The target is a bacterial DUF4864 domain-containing protein, and the sequence used here may be just one domain of it.

Target sequence: MFKYFFFILGLIFLPFYSWSLANINESYPNPGLKANEVVSLQLLAMQHNDDSNHGIEVTFRFASPQNKLQTGPLSRFIMLVRNISYRSLLNHHEANFLNLKVDGNKAVQDVIITTSKGYRKGFRFLLSLQKGKQFKDCWMTDAVIPFAIKET

The binder is a 91-residue minibinder, starting from this sequence: SKYTKEEKEAKFDEVMERYVQLSEEHGDENEALLEALLALDAALFATLGVKGKPSPELIAKLEAAVEALRGNPEAADLIALIEEYIEMVKS

In silico complex, binder last:
Amino acid sequence: MFKYFFFILGLIFLPFYSWSLANINESYPNPGLKANEVVSLQLLAMQHNDDSNHGIEVTFRFASPQNKLQTGPLSRFIMLVRNISYRSLLNHHEANFLNLKVDGNKAVQDVIITTSKGYRKGFRFLLSLQKGKQFKDCWMTDAVIPFAIKET
Amino acid sequence: SKYTKEEKEAKFDEVMERYVQLSEEHGDENEALLEALLALDAALFATLGVKGKPSPELIAKLEAAVEALRGNPEAADLIALIEEYIEMVKS
């Protein structure tokens, strides 16, 4: 007689990936988010971006104050993300996360994007843990640097 | 100055908007245009990092991007916007 053992292995992993698209649209910097989770939120928001640019708006919320000084206001940031170097982030098919590197208050998250047209591009997310009064103890994105991917 | 900071920034945003639109319309189909637009992209991002008046070197990059675009009839209005911006920031 076969005995029923239910191993709900999915429950161990669901807490890391349990946010919805609606929750992402209402997401803001908070100390509970790790550096890789900030990148995941930004990428998921951009993946589901539409003509309202709500995904780019969410992405900008997680840009550090120093990043915002360079790339803002939001209307300018939208144009920057839609340029040739960055537009493949919008509505991408898939994101593959490489190893997160954390050194004190700095983090680097490399990601390989499969674009909507089926080819791959690399993006390096540079993040810092905020220690000032604004966004204290929140990971935020300082820069995103595109890099080329070898075919093989 | 002949132009306010806000007027220069508004002209920069007009250049950016037209560049994005043109690159979206002609992306992979015109390699000469795409190469010129990539040179322009590099110059525009360098301009974002500048407080105050752009350096002569940065202005030369914008002028070189204009010359790269001249072979492309579809870029005529973008060229005009870039030339207006250069004139505004040189004054």
């Amino acid at each position: 007689m076969f005995k029923y053992f239910f191993f709900i292995l999915g429950l161990i992993f669901l807490p890391f990936y349990s946010w919805s698209l609606a929750n992402i649209n209402e997401s803001y910097p908070n100390p509970g988010l790790k550096a890789n989770e900030v990148v995941s939120l930004q990428l998921l928001a951009m993946q589901h971006n539409d003509d309202s640019n709500h995904g780019i708006e969410v992405t900008f919320r997680f840009a550090s104050p120093q990043n915002k000084l360079q790339t803002g206001p939001l209307s300018r940031f939208i144009m920057l993300v839609r340029n040739i170097s960055y537009r493949s982030l919008l509505n991408h098919h898939e994101a593959n996360f490489l190893n997160l590197k954390v050194d004190g208050n700095k983090a680097v998250q490399d990601v390989i994007i499969t674009t909507s047209k089926g080819y791959r591009k690399g993006f390096r997310f540079l993040l810092s843990l905020q220690k000032g009064k604004q966004f204290k103890d929140c990971w935020m994105t300082d820069a995103v640097i595109p890099f080329a991917i070898k075919e093989t | 100055s002949k132009y306010t900071k806000e007027e220069k920034e508004a002209k920069f945003d007009e250049v950016m908007e037209r560049y994005v639109q043109l690159s979206e319309e002609h992306g992979d189909e015109n390699e000469a245009l795409l190469e010129a637009l990539l040179a322009l992209d590099a110059a525009l991002f360098a301009t974002l990092g500048v407080k105050g008046k752009p350096s002569p070197e940065l202005i030369a990059k914008l002028e070189a991007a204009v010359e790269a675009l001249r072979g492309n009839p579809e870029a005529a209005d973008l060229i005009a916007l870039i030339e207006e911006y250069i004139e505004m920031v040189k004054s």

The site runs across helical target residues, including Arg76, Met79, Leu80, Arg82 and Arg87, and a loop from Asn83 to Tyr86, with Gln70 and Lys117 nearby. The binder faces it with its first two helices. All structures and outcomes here are computer predictions, and none has been measured. Each mutant is built on and compared with the template, meaning the best design so far.

## Mutant 1: Ser23Gln

Q: Binder Ser23, on the first helix, rests against target Ile84 and hydrogen bonds to Arg87. What does the longer glutamine of Ser23Gln do?

A: It scores below the template, and the model can no longer place the binder with confidence. Glutamine can still form hydrogen bonds, but its extra reach may not suit these surroundings.

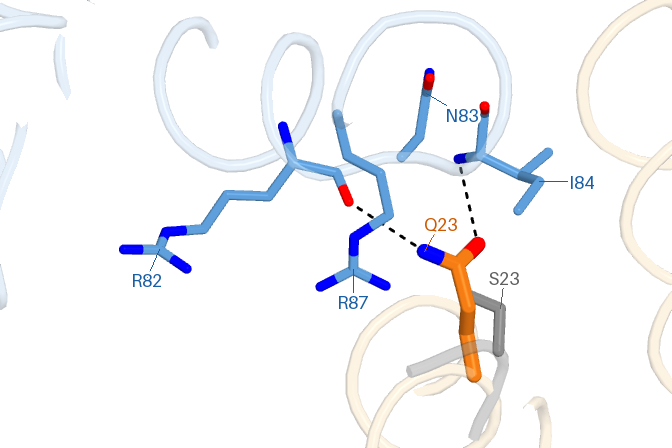
Ser23Gln beside target Arg82, Asn83, Ile84 and Arg87, with the old side chain in gray, the new one in orange and target residues in blue. These views use one predicted model apiece and draw its polar contacts as dashes; the text follows the consensus of the predictions, so the two can differ.

## Mutant 2: Met16Phe

Q: Met16, on the binder's first helix, lies against target Met79 and Leu80. How does an aromatic ring fare in Met16Phe?

A: The mutation is predicted to be tolerated, ranking about level with the template, which stays. Phe16 keeps those hydrophobic contacts and also reaches Asn83, with no evident benefit.

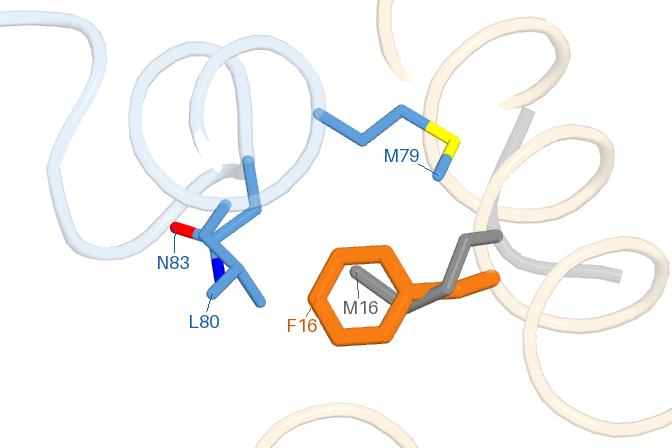
Met16Phe with target Met79, Leu80 and Asn83.

## Mutant 3: Met16Phe+Leu33Glu

Q: Met16Phe again replaces the binder's contact with target Met79 and Leu80, while Leu33Glu changes a second-helix residue with no steady target contact. What happens together?

A: Computed binding goes down, and the docking becomes uncertain. Since Met16Phe alone is neutral on this template, suspicion falls on Leu33Glu or the combination. A charge replacing leucine could disturb the binder's own packing.

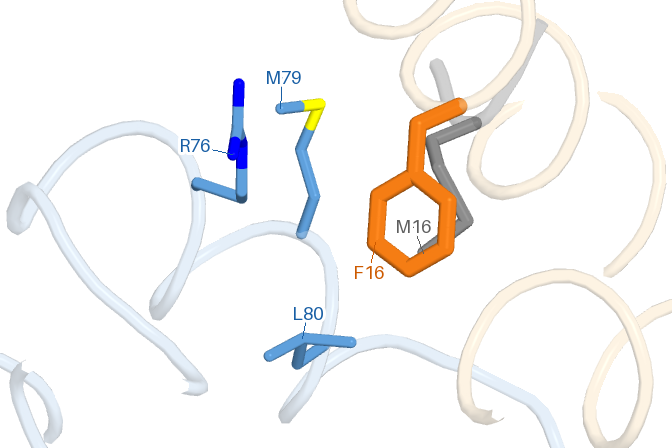
The Met16Phe mutation of this pair, near target Arg76, Met79 and Leu80.

## Mutant 4: Lys11Gln+Asp41Met

Q: Binder Lys11, on the first helix, has no lasting contact with the target, while Asp41 on the second hydrogen bonds to target Asn83 and Ser85. What comes of Lys11Gln+Asp41Met?

A: The predicted effect is negative, with no reliable binding position. Methionine cannot reproduce aspartate's hydrogen bonds to the loop, which is a plausible cause, though neither mutation is tested separately.

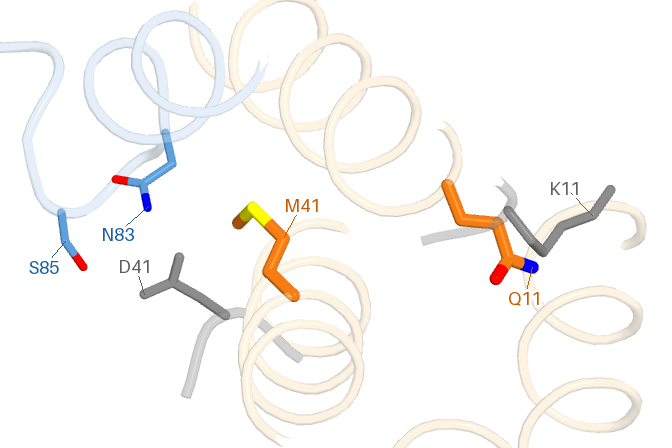
Asp41Met and Lys11Gln, with the mutant laid onto the earlier design's pose and target Asn83 and Ser85 drawn.

## Mutant 5: Glu24Asp+Leu48Glu

Q: On the binder's first helix, Glu24 forms a salt bridge with target Arg82. On the second, Leu48 leans on Arg76 and Leu80. How does Glu24Asp+Leu48Glu compare?

A: It ranks worse, and the model is unsure where the binder sits. The shorter aspartate may struggle to reach Arg82, and glutamate is a poor partner for Leu80 even with an arginine nearby. Either could be responsible.

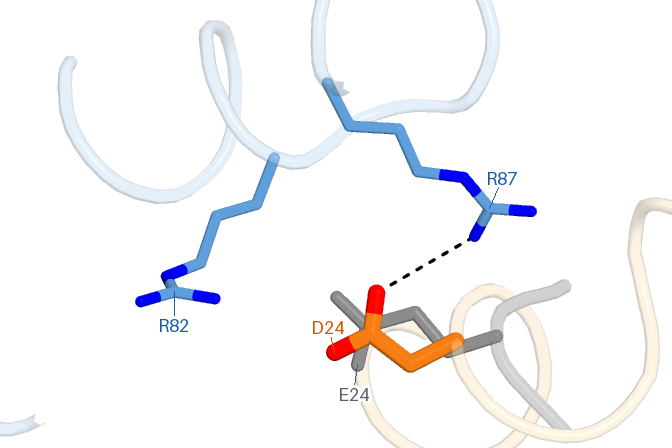
The Glu24Asp mutation of this pair, with target Arg82 and Arg87.

## Mutant 6: Val20Leu+Ser23Gln

Q: Binder Val20 touches target Met79, Arg82 and Asn83. One helical turn along, Ser23 meets Ile84 and Arg87. What does enlarging both with Val20Leu+Ser23Gln do?

A: Computed binding goes up, and this mutant becomes the template. Leu20 keeps valine's partners, while Gln23 hydrogen bonds to the backbone of Arg82 and Ile84 and lies against Ile84 and Arg87. Elsewhere, binder Glu9 gains a salt bridge with Arg76 and Phe12 meets Leu80, while the Glu24 bridge to Arg82 disappears.

Ser23Gln alone scores below the starting design, so context matters. Leucine may seat the helix so that glutamine can reach the target backbone, but Val20Leu is never tested alone and its share is unknown.

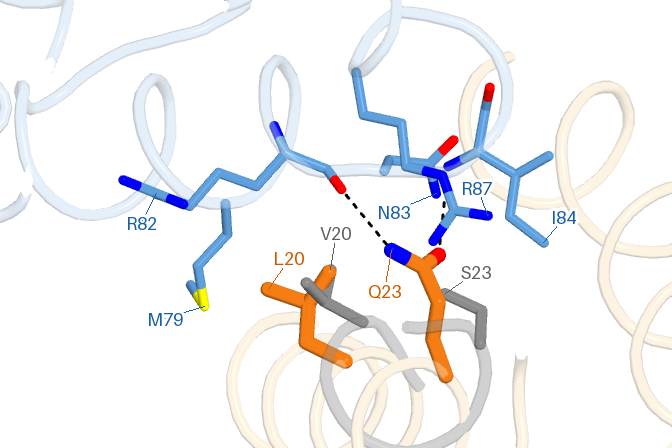
Val20Leu and Ser23Gln with target Met79, Arg82, Asn83, Ile84 and Arg87.

## Mutant 7: Leu34Ser

Q: Leu34, on the binder's second helix, sits against target Ile84. What follows when Leu34Ser makes it small and polar?

A: The mutant scores far below the template and has no dependable docked structure. Serine probably leaves the hydrophobic side chain of Ile84 poorly covered.

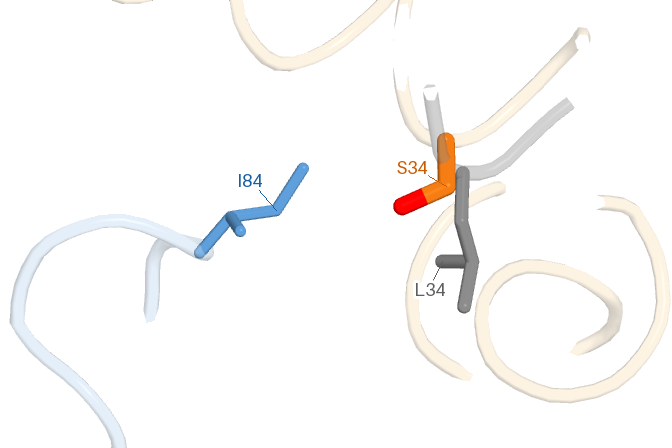
Leu34Ser next to target Ile84.

## Mutant 8: Gly49Pro+Pro73Glu

Q: Binder Gly49, on the second helix, only grazes target Gln70, and Pro73 sits in a loop with no steady target contact. What is the effect of Gly49Pro+Pro73Glu?

A: It is predicted to be damaging. Pro49 still just brushes Gln70, Glu73 makes no regular contact, and binder Met16 loses touch with Leu80. These contacts explain little, though proline in a helix may strain the binder's backbone.

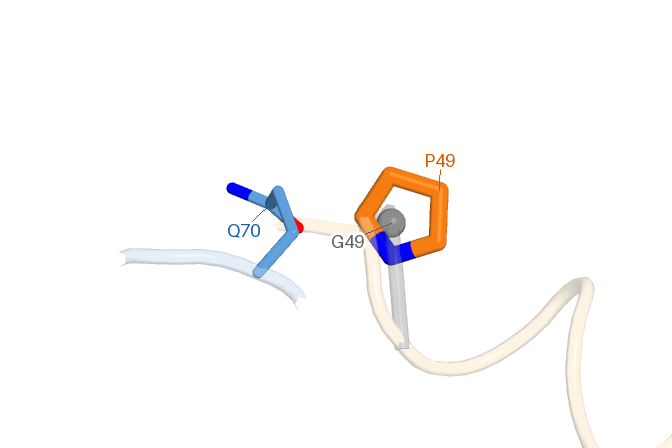
The Gly49Pro mutation of this pair, beside target Gln70.

## Mutant 9: Tyr19Arg

Q: In the template, Tyr19 on the binder's first helix rests on target Asn83. How does Tyr19Arg fare?

A: Computed binding drops sharply, and the model settles on no trustworthy arrangement. Arginine removes the ring's broad surface and brings positive charge toward a site already rich in arginine, either of which could hurt.

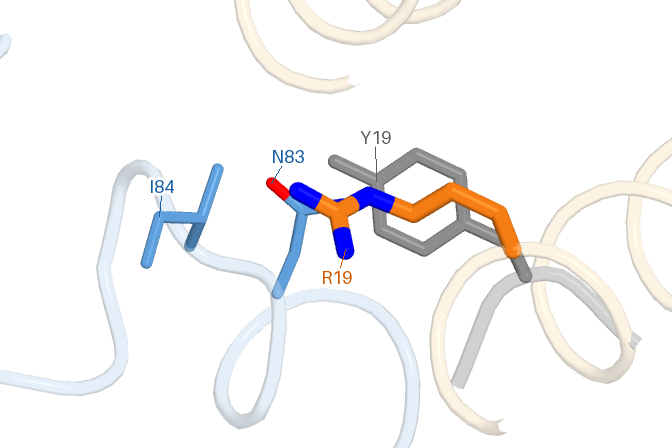
Tyr19Arg with target Asn83 and Ile84.

## Mutant 10: Asp13Glu

Q: Asp13, on the binder's first helix, forms a salt bridge with target Arg76 and touches Met79. What happens when Asp13Glu keeps the charge and adds a carbon?

A: The mutant ranks far worse, with its placement on the target in doubt. Charge alone seems insufficient here: aspartate's shorter reach may be what positions the acid against Arg76.

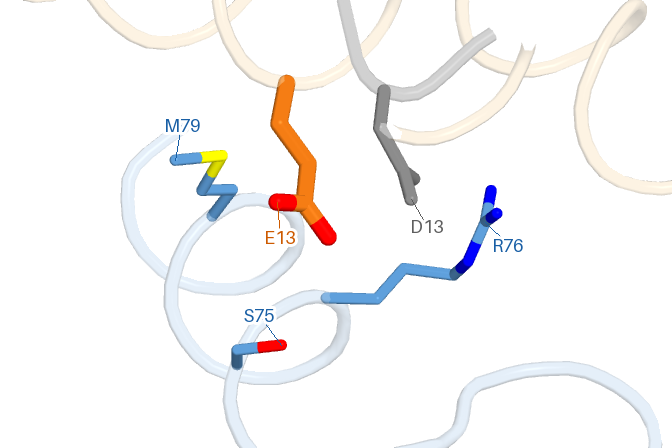
Asp13Glu with target Ser75, Arg76 and Met79.

## Mutant 11: Leu34Met

Q: Leu34Met swaps the binder's branched leucine against target Ile84 for a longer, unbranched side chain. What does that do?

A: The predicted effect is strongly positive, and this becomes the template, carrying Leu20 and Gln23 with it. Met34 still touches Ile84. Binder Asp28, in the loop between the two helices, gains a salt bridge with Arg87, and Asp41 now nestles against Ser85, while Met16 loses Leu80.

Unlike serine, methionine keeps the position hydrophobic, and its flexibility may let the binder settle better around the target loop.

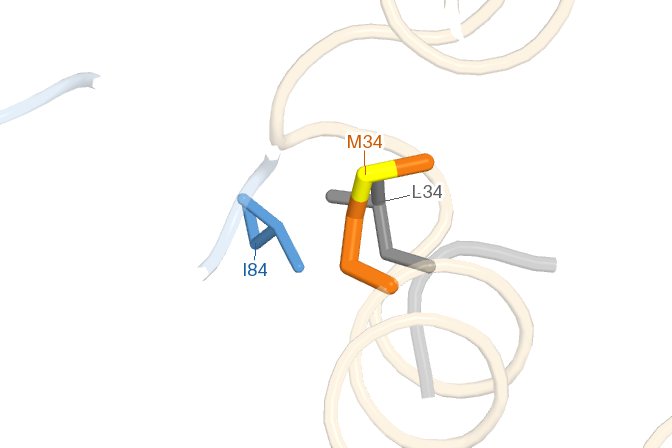
Leu34Met next to target Ile84.

## Mutant 12: Gln23Asp+Leu37Val

Q: Binder Gln23 hydrogen bonds to the target backbone at Arg82 and Ile84 and contacts Asn83, Ile84 and Arg87. Leu37, on the second helix, only skims Ile84. What about shortening both with Gln23Asp+Leu37Val?

A: This scores far below the template, and no convincing complex emerges. Aspartate might seem suited to the nearby arginines, but it lacks glutamine's reach and cannot donate hydrogen bonds to backbone carbonyls. Valine, which favors helices less than leucine, may also contribute.

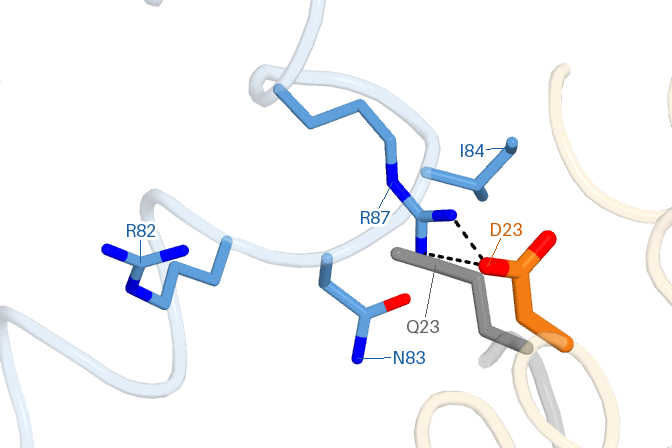
The Gln23Asp mutation of this pair, with target Arg82, Asn83, Ile84 and Arg87.

## Mutant 13: Met16Phe

Q: Binder Met16 now touches only target Met79. How does Met16Phe behave on this template?

A: It is predicted to be very damaging, and the binder's position becomes uncertain. The same mutation is neutral in the starting design. With Leu20, Gln23 and Met34 present, the interface may have less room for a rigid ring.

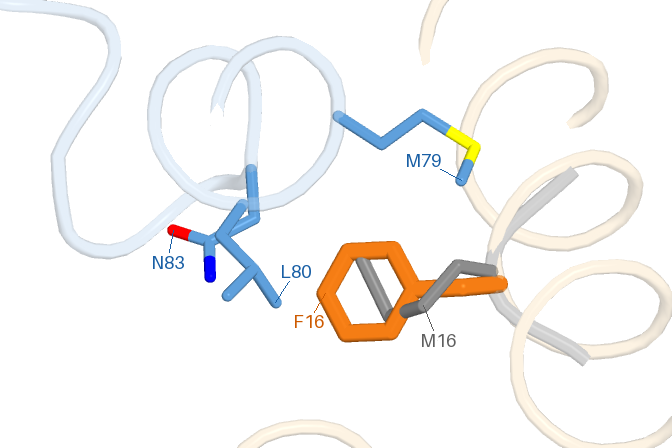
Met16Phe on the current template, with target Met79, Leu80 and Asn83.

## Mutant 14: Asp13Glu

Q: Binder Asp13 still pairs with target Arg76 and lies against Met79. What does Asp13Glu do with Met34 in place?

A: Computed binding again falls steeply, without a credible docking. Seeing this on both templates supports the inference that side-chain length matters at this position.

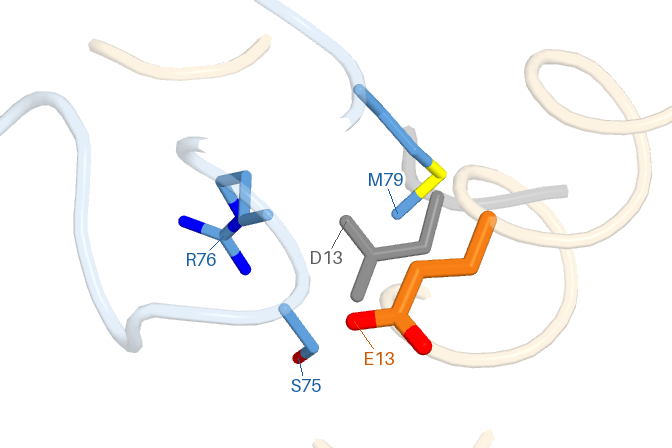
Asp13Glu on the current template, with target Ser75, Arg76 and Met79.

## Mutant 15: Glu9Asp+Asp41Tyr

Q: Glu9, on the binder's first helix, touches target Arg76 and forms a salt bridge with it. Asp41 hydrogen bonds to Asn83 and Ser85, including the Ser85 backbone. What results from Glu9Asp+Asp41Tyr?

A: The pair ranks far worse. Asp9 preserves the Arg76 contacts. Tyr41 gives up the loop hydrogen bonds, instead bonding to the Leu80 backbone and lying against Leu80, Asn83 and Tyr86. Binder Phe45, in turn, loses Asn83 and Tyr86. Tyrosine seems to crowd out its neighbor, making it the likelier cause, although it is not tested alone.

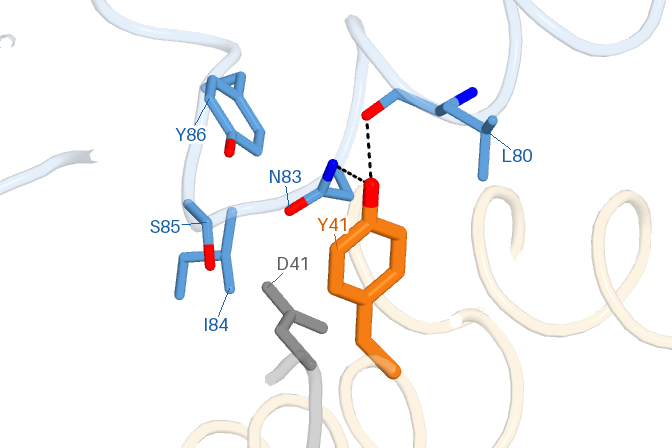
The Asp41Tyr mutation of this pair, with target Leu80, Asn83, Ile84, Ser85 and Tyr86.

## What this target wants

The best design is mutant 11, which differs from the start by Val20Leu+Ser23Gln+Leu34Met. It ranks far better than the starting design and has a confidently predicted interface.

Final sequence: SKYTKEEKEAKFDEVMERYLQLQEEHGDENEALMEALLALDAALFATLGVKGKPSPELIAKLEAAVEALRGNPEAADLIALIEEYIEMVKS

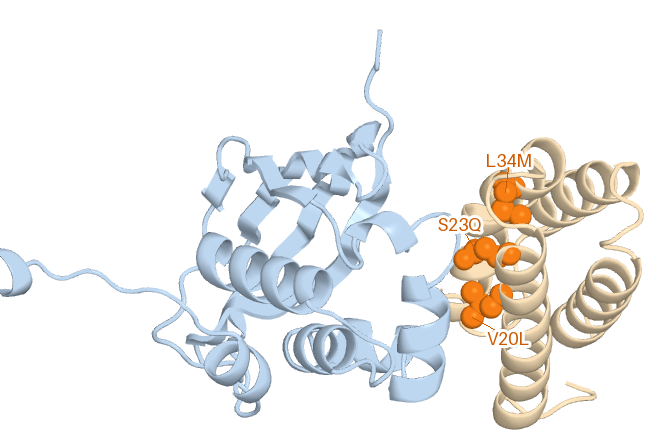
The whole final complex, with the target in pale blue, the binder in pale orange and side chains that differ from the start as orange spheres.

The predictions favor hydrophobic cover for two parts of the target. At Ile84, binder Met34 does better than leucine and serine does far worse, with Leu38 alongside. Around Met79 and Leu80, the cover comes from binder Phe12, Met16, Leu20, Phe45 and Leu48, while Tyr19 rests on Asn83.

They also favor well-placed polar groups. Binder Gln23, when paired with Leu20, bonds to the target backbone, and Asp41 bonds to Asn83 and Ser85. Acids meet the target's positive charges: Glu9 and Asp13 at Arg76, and Asp28 at Arg87 and Lys117.

On this interface, the predictions argue against glutamate at binder position 13, phenylalanine at 16, arginine at 19 and a small polar residue at 34. Less certainly, because they are tested only in pairs, they disfavor aspartate at 23, bulky replacements for Asp41, charges at 33 or 48, and proline at 49. As positions 16 and 23 show, a mutation's predicted value can change with the residues around it.